Scientist: The target is a rubrerythrin diiron-binding domain-containing protein from Chloroflexota: MSEEATVGELFELAIAAEKTAEKLYRGLGARFAHHEEVADFWRSYAAEEAGHAKWLKRLREGLDAGRLSAPADPVTLENARQVLQFSVENTLQEIENLEDAYQLANELENSETNAIFEFLITNFSSDEETQSFLRAQLRDHVARLMIDLPTQFKSVVVRRGIKASKP

The starting design is an 80-residue minibinder: MPKTRGERRREKFVEQVRKVARSVLEEVKENPKARELLEEGLRDLAEGRKPPNFEARKAANVIFYVLTVDEEEREEEERR

The two are predicted to dock like this:
């Protein structure tokens, strides 16, 4: 049975989770450094995760000790801890091609990291405009994967079949 | 034999893309403009071009990806 923990601990776990995501995306950028456009795609994700971590740090710094000591939801805390059991180095070693990288990014973007981030900005920030921007950015991360799927690296057979059926 | 973490990750990704593909196909059944945009996007992808319209690109990429996965699975089954 989990013991109660604090809002301050949730912030620490969430910041660590965003930093882990940043590391993963920077690692993907490095793995694809020979493809500058692809590396830049992953670096843009990394920069946005770094921004999320920075924003959470600033939000935490604006909270007084009473709020930081308040109990946090035990389920949310456990979800945050589970995200951090993710091994960056082992996971990057498994990436052999761009399709693997897209599959990993999709897994990461559907992990609890984004849900925890959204919970914190909703409950501890009063800046509705920034909240709106950050929520849109989270949705955009998943959308970009679907818009820019690496179809140009897929089977020539399907590509040829579509050409053969030209009007 | 047990699936690797990478194989499970791929399966979840393919499943998600297939869900989006089904949604695209349902939309084009009742929307001739959406169908025309999808067909243009698929033509562009087949010729190695990036579709310029964002909605057409999203729909075309998703459908094209599923087609390549289905073909790969068909080829693997034939080798067994």
């Amino acid at each position: 049975m989990s013991e109660e923990a604090t809002v301050g601990e949730l912030f620490e776990l969430a910041i660590a989770a965003e930093k882990t995501a940043e590391k993963l995306y920077r690692g993907l950028g490095a793995r694809f450094a020979h493809h500058e456009e692809v590396a830049d795609f992953w670096r843009s994700y990394a920069a946005e995760e770094a921004g999320h971590a920075k924003w959470l740090k600033r939000l935490r710094e604006g909270l007084d000790a009473g709020r930081l000591s308040a109990p946090a939801d035990p389920v949310t805390l456990e979800n945050a801890r589970q995200v951090l059991q993710f091994s960056v180095e082992n996971t990057l070693q498994e990436i052999e091609n761009l399709e693997d990288a897209y599959q990993l990014a999709n897994e990461l973007e559907n992990s609890e990291t984004n849900a925890i981030f959204e919970f914190l900005i909703t409950n501890f920030s009063s800046d509705e405009e920034t909240q709106s921007f950050l929520r849109a950015q989270l949705r955009d991360h998943v959308a970009r994967l679907m818009i820019d799927l690496p179809t140009q690296f897929k089977s020539v057979v399907v590509r040829r079949g579509i050409k053969a059926s030209k009007p | 034999m047990p699936k690797t973490r990478g194989e499970r990750r791929r399966e979840k990704f393919v499943e998600q893309v297939r869900k989006v593909a089904r949604s695209v196909l349902e939309e084009v059944k009742e929307n001739p403009k959406a169908r025309e945009l999808l067909e243009e996007g698929l033509r562009d992808l087949a010729e190695g071009r990036k579709p310029p319209n964002f909605e057409a690109r999203k729909a075309a990429n998703v459908i094209f990806y599923v087609l390549t996965v289905d073909e790969e699975e068909r080829e693997e089954e034939e080798r067994r």

Where do they meet?

Colleague: Binder helix 1 lies against target Glu94, Gln103 and Glu107, while helix 3 runs along the target from Met146 to Ile162. All structures and shifts in binding here are computed, with no measurement to confirm them.

Scientist: How does the binder fare with p.Lys58Tyr/p.Leu67Ala?

Colleague: It ranks far lower than the start. On helix 3, Lys58 rests against target Ile147, and Leu67 grazes target Val158 and Ile162. The mutant cannot be placed reliably, and neither replacement can be singled out.

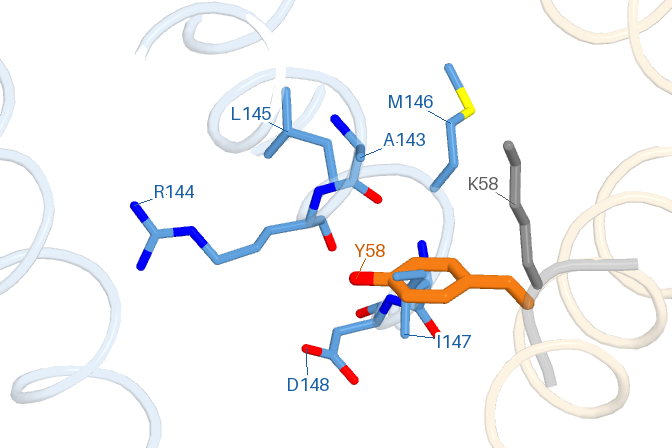
The p.Lys58Tyr replacement overlaid on the earlier pose, with the old side chain gray, the new one orange and target residues, including Met146 and Ile147, blue. Each close-up shows one of several predicted models, with close polar atoms joined by dashes; a bond that most other predictions lack is treated as absent in the text.

Scientist: What about p.Arg9Ser?

Colleague: That is predicted to bind much more weakly. Arg9, on helix 1, forms salt bridges with target Glu94 and Glu107 and lies along Gln103 and Leu104. No dependable pose emerges with serine, which probably lacks both the reach and the charge needed.

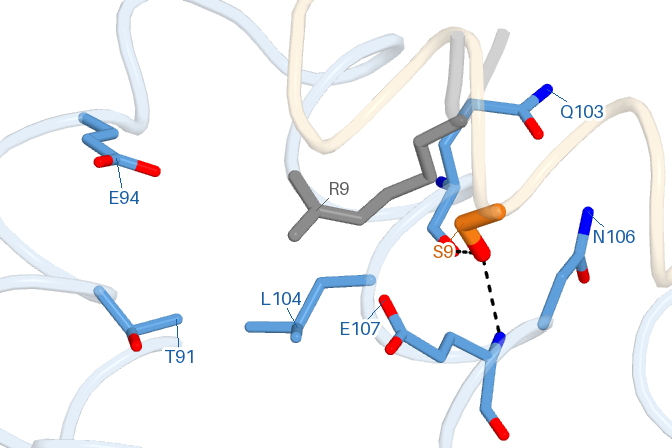
The p.Arg9Ser replacement beside target Glu94, Gln103 and Glu107.

Scientist: And p.Phe64Glu?

Colleague: It ranks lower. Phe64, on helix 3, nestles against target Thr151, Val158, Arg159 and Ile162. Glutamate's contacts are uncertain, but stripping water from a charge beside this partly nonpolar patch is likely costly.

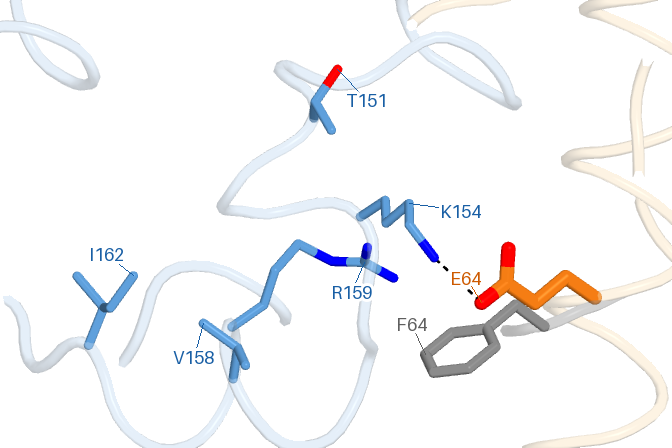
Target Thr151, Val158 and Ile162 around p.Phe64Glu.

Scientist: What does p.Arg57Leu do?

Colleague: The mutant is predicted to bind worse. Arg57, on helix 3, pairs with target Asp148. The new pose is unresolved, but leucine cannot form that salt bridge, which may explain the drop.

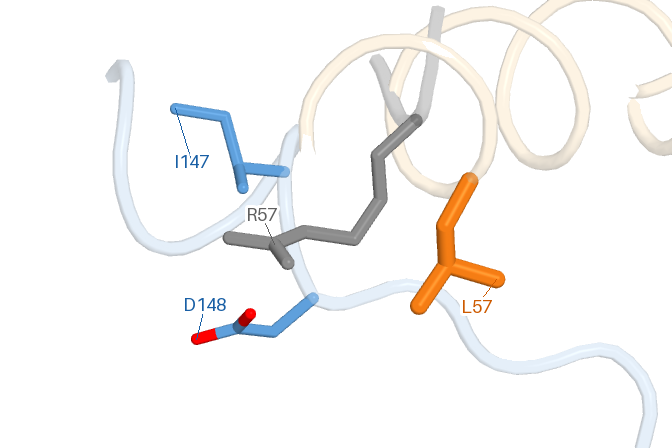
The p.Arg57Leu replacement near target Ile147 and Asp148.

Scientist: How about p.Ala46Glu?

Colleague: It ranks lower, so the start remains the current lead. Ala46, on helix 2, touches target Ile162. A larger, charged group may suit that hydrophobic neighbour poorly, though there is no trustworthy pose to check.

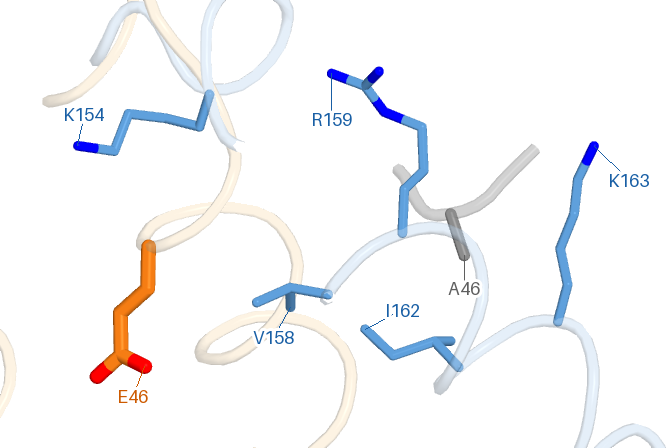
The p.Ala46Glu replacement overlaid on the earlier pose, near target Ile162 and Lys163.

Scientist: What happens with p.Gly6Lys?

Colleague: This mutant is predicted to bind more tightly and becomes the current lead. Gly6, on helix 1, has no steady partner. Lysine hydrogen-bonds to the backbone of target Glu94 and forms salt bridges with Glu96 and Asp100, so it plausibly helps by complementing an acidic patch. Binder Lys50 also gains a salt bridge with target Glu37.

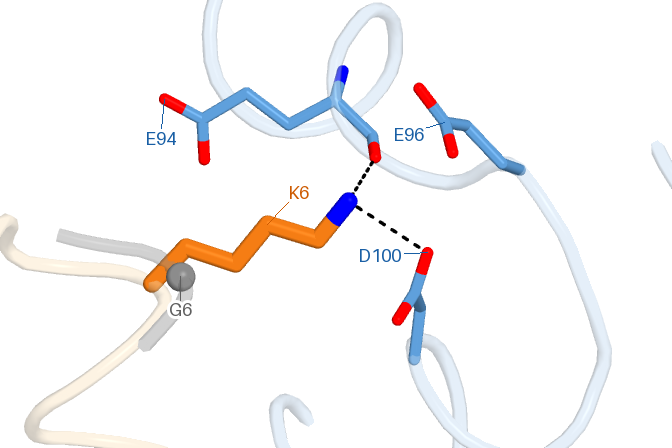
Target Glu94, Glu96 and Asp100 around p.Gly6Lys.

Scientist: And p.Lys6Tyr at that same position?

Colleague: It ranks far lower, and Lys6 stays. Tyrosine cannot keep the salt bridges to target Glu96 and Asp100. Its bulky ring may also fit badly, although the mutant's placement is uncertain.

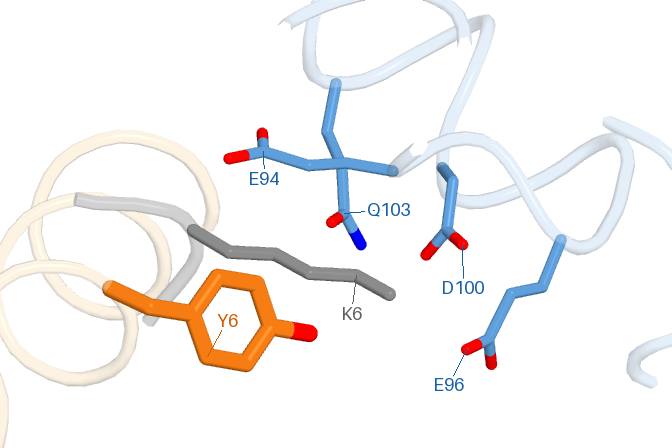
The p.Lys6Tyr replacement overlaid on the earlier pose, beside target Glu96 and Asp100.

Scientist: What about p.Phe54Pro?

Colleague: That ranks higher and is carried forward with Lys6. Phe54 leans on target Ile147, whereas proline only brushes it, and binder Gln16 loses its packing against target Met146. These contacts don't explain the gain. Proline is often tolerated near the beginning of a helix, which may apply here in helix 3.

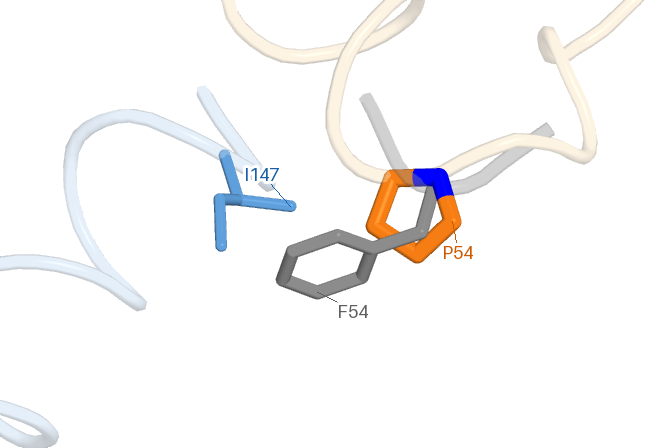
The p.Phe54Pro replacement next to target Ile147.

Scientist: How does p.Tyr65Ser compare?

Colleague: It is predicted to bind far worse than the current lead. Tyr65, on helix 3, hydrogen-bonds to target Glu99 and presses against Glu99 and Leu149. The mutant has no reliable pose. Serine retains a hydroxyl but is presumably too short for either job.

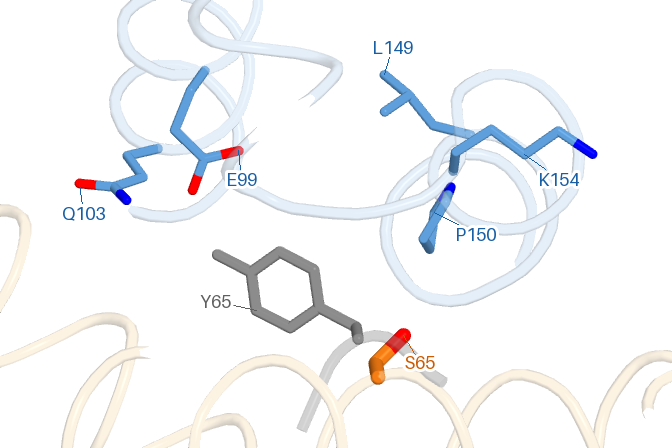
Target Glu99, Leu149 and Lys154 around p.Tyr65Ser.

Scientist: And p.Phe13Leu?

Colleague: The mutant ranks much lower. Phe13, on helix 1, sits among target Tyr102, Gln103, Asn106 and Leu149. Leucine is also hydrophobic, yet yields no convincing complex, suggesting that the ring's size and flat shape matter.

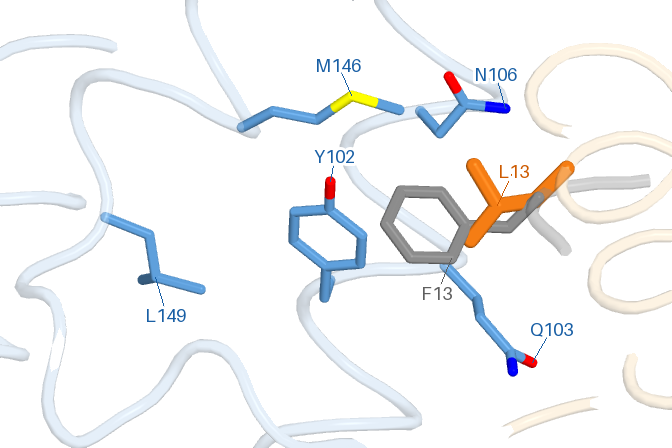
The p.Phe13Leu replacement among target Tyr102, Gln103, Asn106 and Leu149.

Scientist: What comes of p.Arg10Asn/p.Arg57Phe?

Colleague: The pair is predicted to bind much more weakly. On helix 1, Asn10 keeps arginine's contact with target Gln103 and adds a hydrogen bond. Phe57 lies against target Ile147 and Lys154, without the Asp148 salt bridge. The binder shifts, gaining contacts with target Val156 and Arg160, while its Phe13 leaves target Leu149 and its Val17 and Val20 leave target Met146.

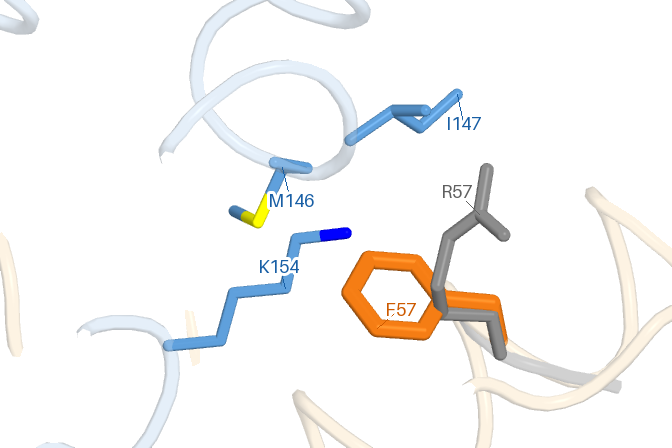
The p.Arg57Phe replacement near target Ile147 and Lys154, with the old binder overlaid on the new pose.

Scientist: And p.Arg57Phe alone?

Colleague: It ranks lower than the current lead. Arginine's contacts with target Ile147 and Asp148 give way to a glancing touch on Thr151. Binder Lys58 and Val62 also lose target Met146, and binder Phe64 loses target Val158. The pair's steeper fall suggests that Asn10 adds harm in that combination, despite its hydrogen bond.

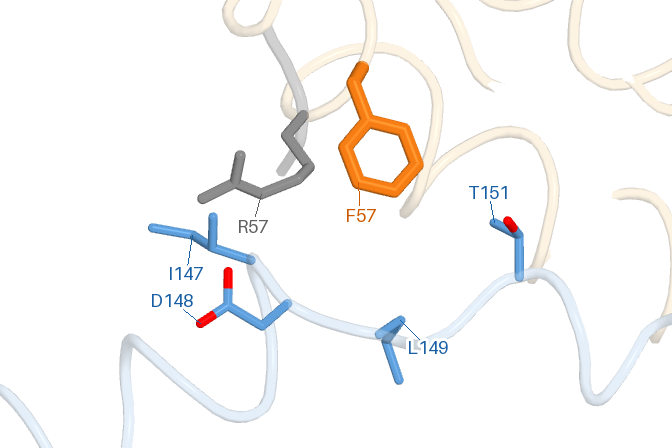
Target Ile147, Asp148 and Thr151 around p.Arg57Phe.

Scientist: What about p.Pro54Lys/p.Phe64Ile?

Colleague: This mutant is predicted to bind better, and both replacements enter the current lead. Lys54 settles against target Ile147, which proline only skims. Ile64 keeps just target Thr151 from phenylalanine's partners, and binder Leu67 and Glu71 lose target Val158 and Val157, respectively. Lysine's long hydrocarbon stem may add useful packing while isoleucine keeps position 64 nonpolar, but their effects cannot be separated.

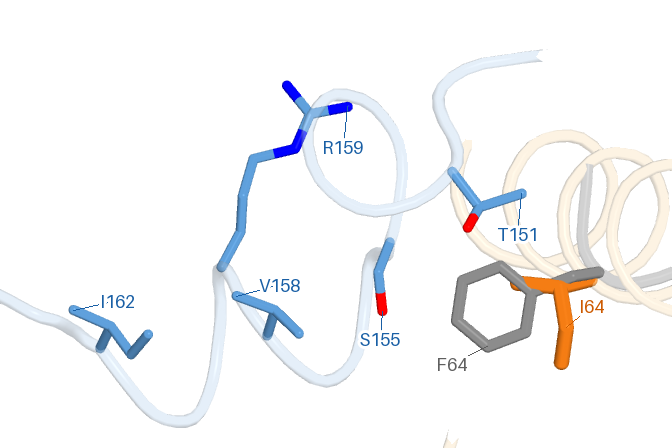
The p.Phe64Ile replacement near target Thr151, Val158 and Ile162.

Scientist: How does p.Arg57Tyr fare?

Colleague: It ranks far lower. Tyrosine trades arginine's contacts with target Ile147 and Asp148 for a hydrogen bond to Lys154. Binder Gln16 gains a hydrogen bond to target Asn106, but contacts with target Glu37, Met146 and the Leu149 backbone are lost. As with leucine and phenylalanine, the missing positive charge is a likely cause.

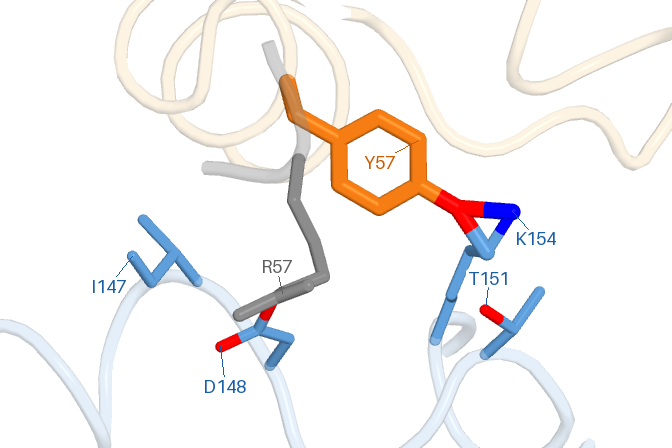
Target Ile147, Asp148 and Lys154 around p.Arg57Tyr.

Scientist: And p.Gln16Val?

Colleague: That is predicted to bind much worse. In the current lead, Gln16 only grazes target Asn106 and Met146, and the mutant's pose is undetermined, so contacts offer little explanation. Valine, branched close to the backbone, might destabilize helix 1.

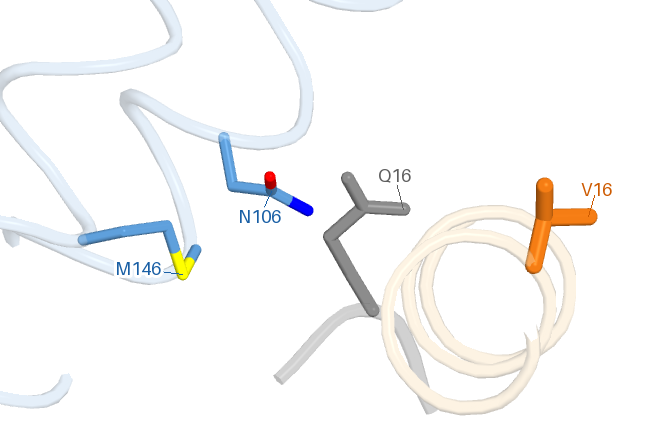
The p.Gln16Val replacement overlaid on the earlier pose, near target Asn106 and Met146.

Scientist: What does p.Phe13Tyr do?

Colleague: The mutant ranks much lower. The ring keeps target Gln103 and Asn106 but loses Tyr102 and Leu149. The binder shifts, taking its Val17 off target Leu149 and its Lys54 off target Ile147, and bringing its Arg10 near the like charge of target Arg160. Perhaps the site cannot accommodate an added hydroxyl.

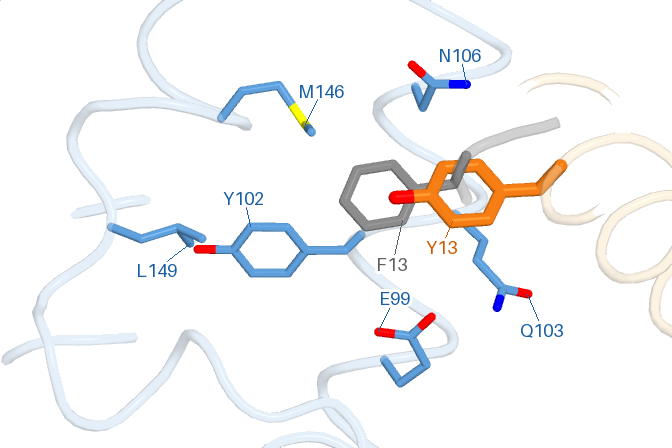
The p.Phe13Tyr replacement among target Tyr102, Gln103, Asn106 and Leu149.

Scientist: How about p.Thr68Ser?

Colleague: Predicted binding is essentially unchanged, and the current lead keeps Thr68. Either side chain on helix 3 rests against target Lys154, so threonine's methyl group seems to contribute little.

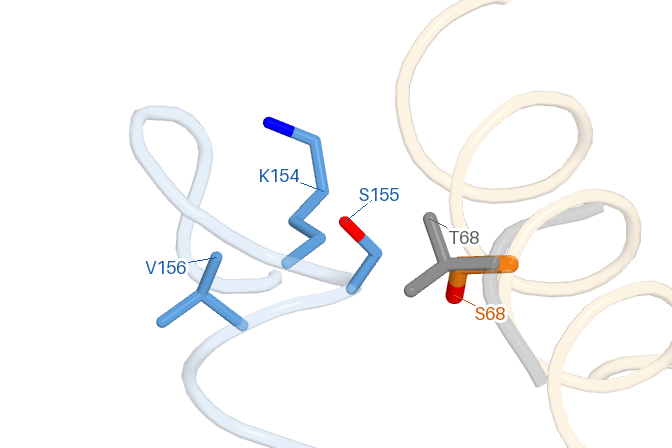
The p.Thr68Ser replacement beside target Lys154, Ser155 and Val156.

Scientist: Which design ranks highest overall?

Colleague: The one carrying p.Gly6Lys/p.Phe54Lys/p.Phe64Ile, which is predicted to bind far more tightly than the start, with a confidently modelled interface: MPKTRKERRREKFVEQVRKVARSVLEEVKENPKARELLEEGLRDLAEGRKPPNKEARKAANVIIYVLTVDEEEREEEERR

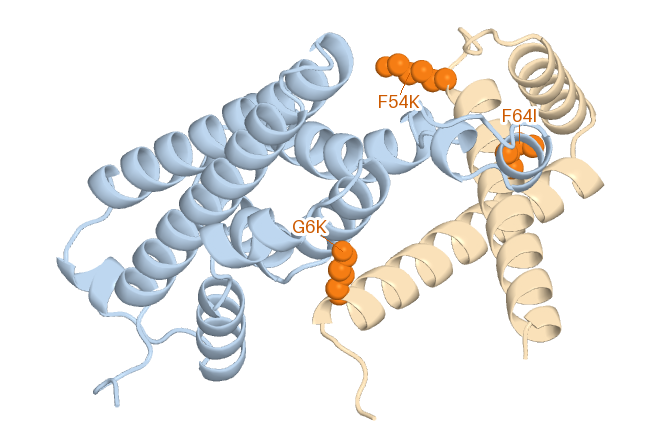
The whole final complex, with the target pale blue, the binder pale orange and side chains that differ from the start as orange spheres.

Scientist: So what does this target want from a binder?

Colleague: The predictions favor long, positive side chains facing its acidic residues: binder Lys6 at target Glu96 and Asp100, binder Arg9 at target Glu94 and Glu107, and binder Arg57 at target Asp148. They also favor two particular binder rings against target Leu149, Phe13 and Tyr65, the latter hydrogen-bonding to target Glu99. In the binder, Lys54 and Ile64 do well together, and position 68 accepts threonine or serine. The predictions argue against glutamate at binder positions 46 and 64, tyrosine at 6, valine at 16, serine at 9 or 65, uncharged residues at 57, and even conservative replacements of Phe13.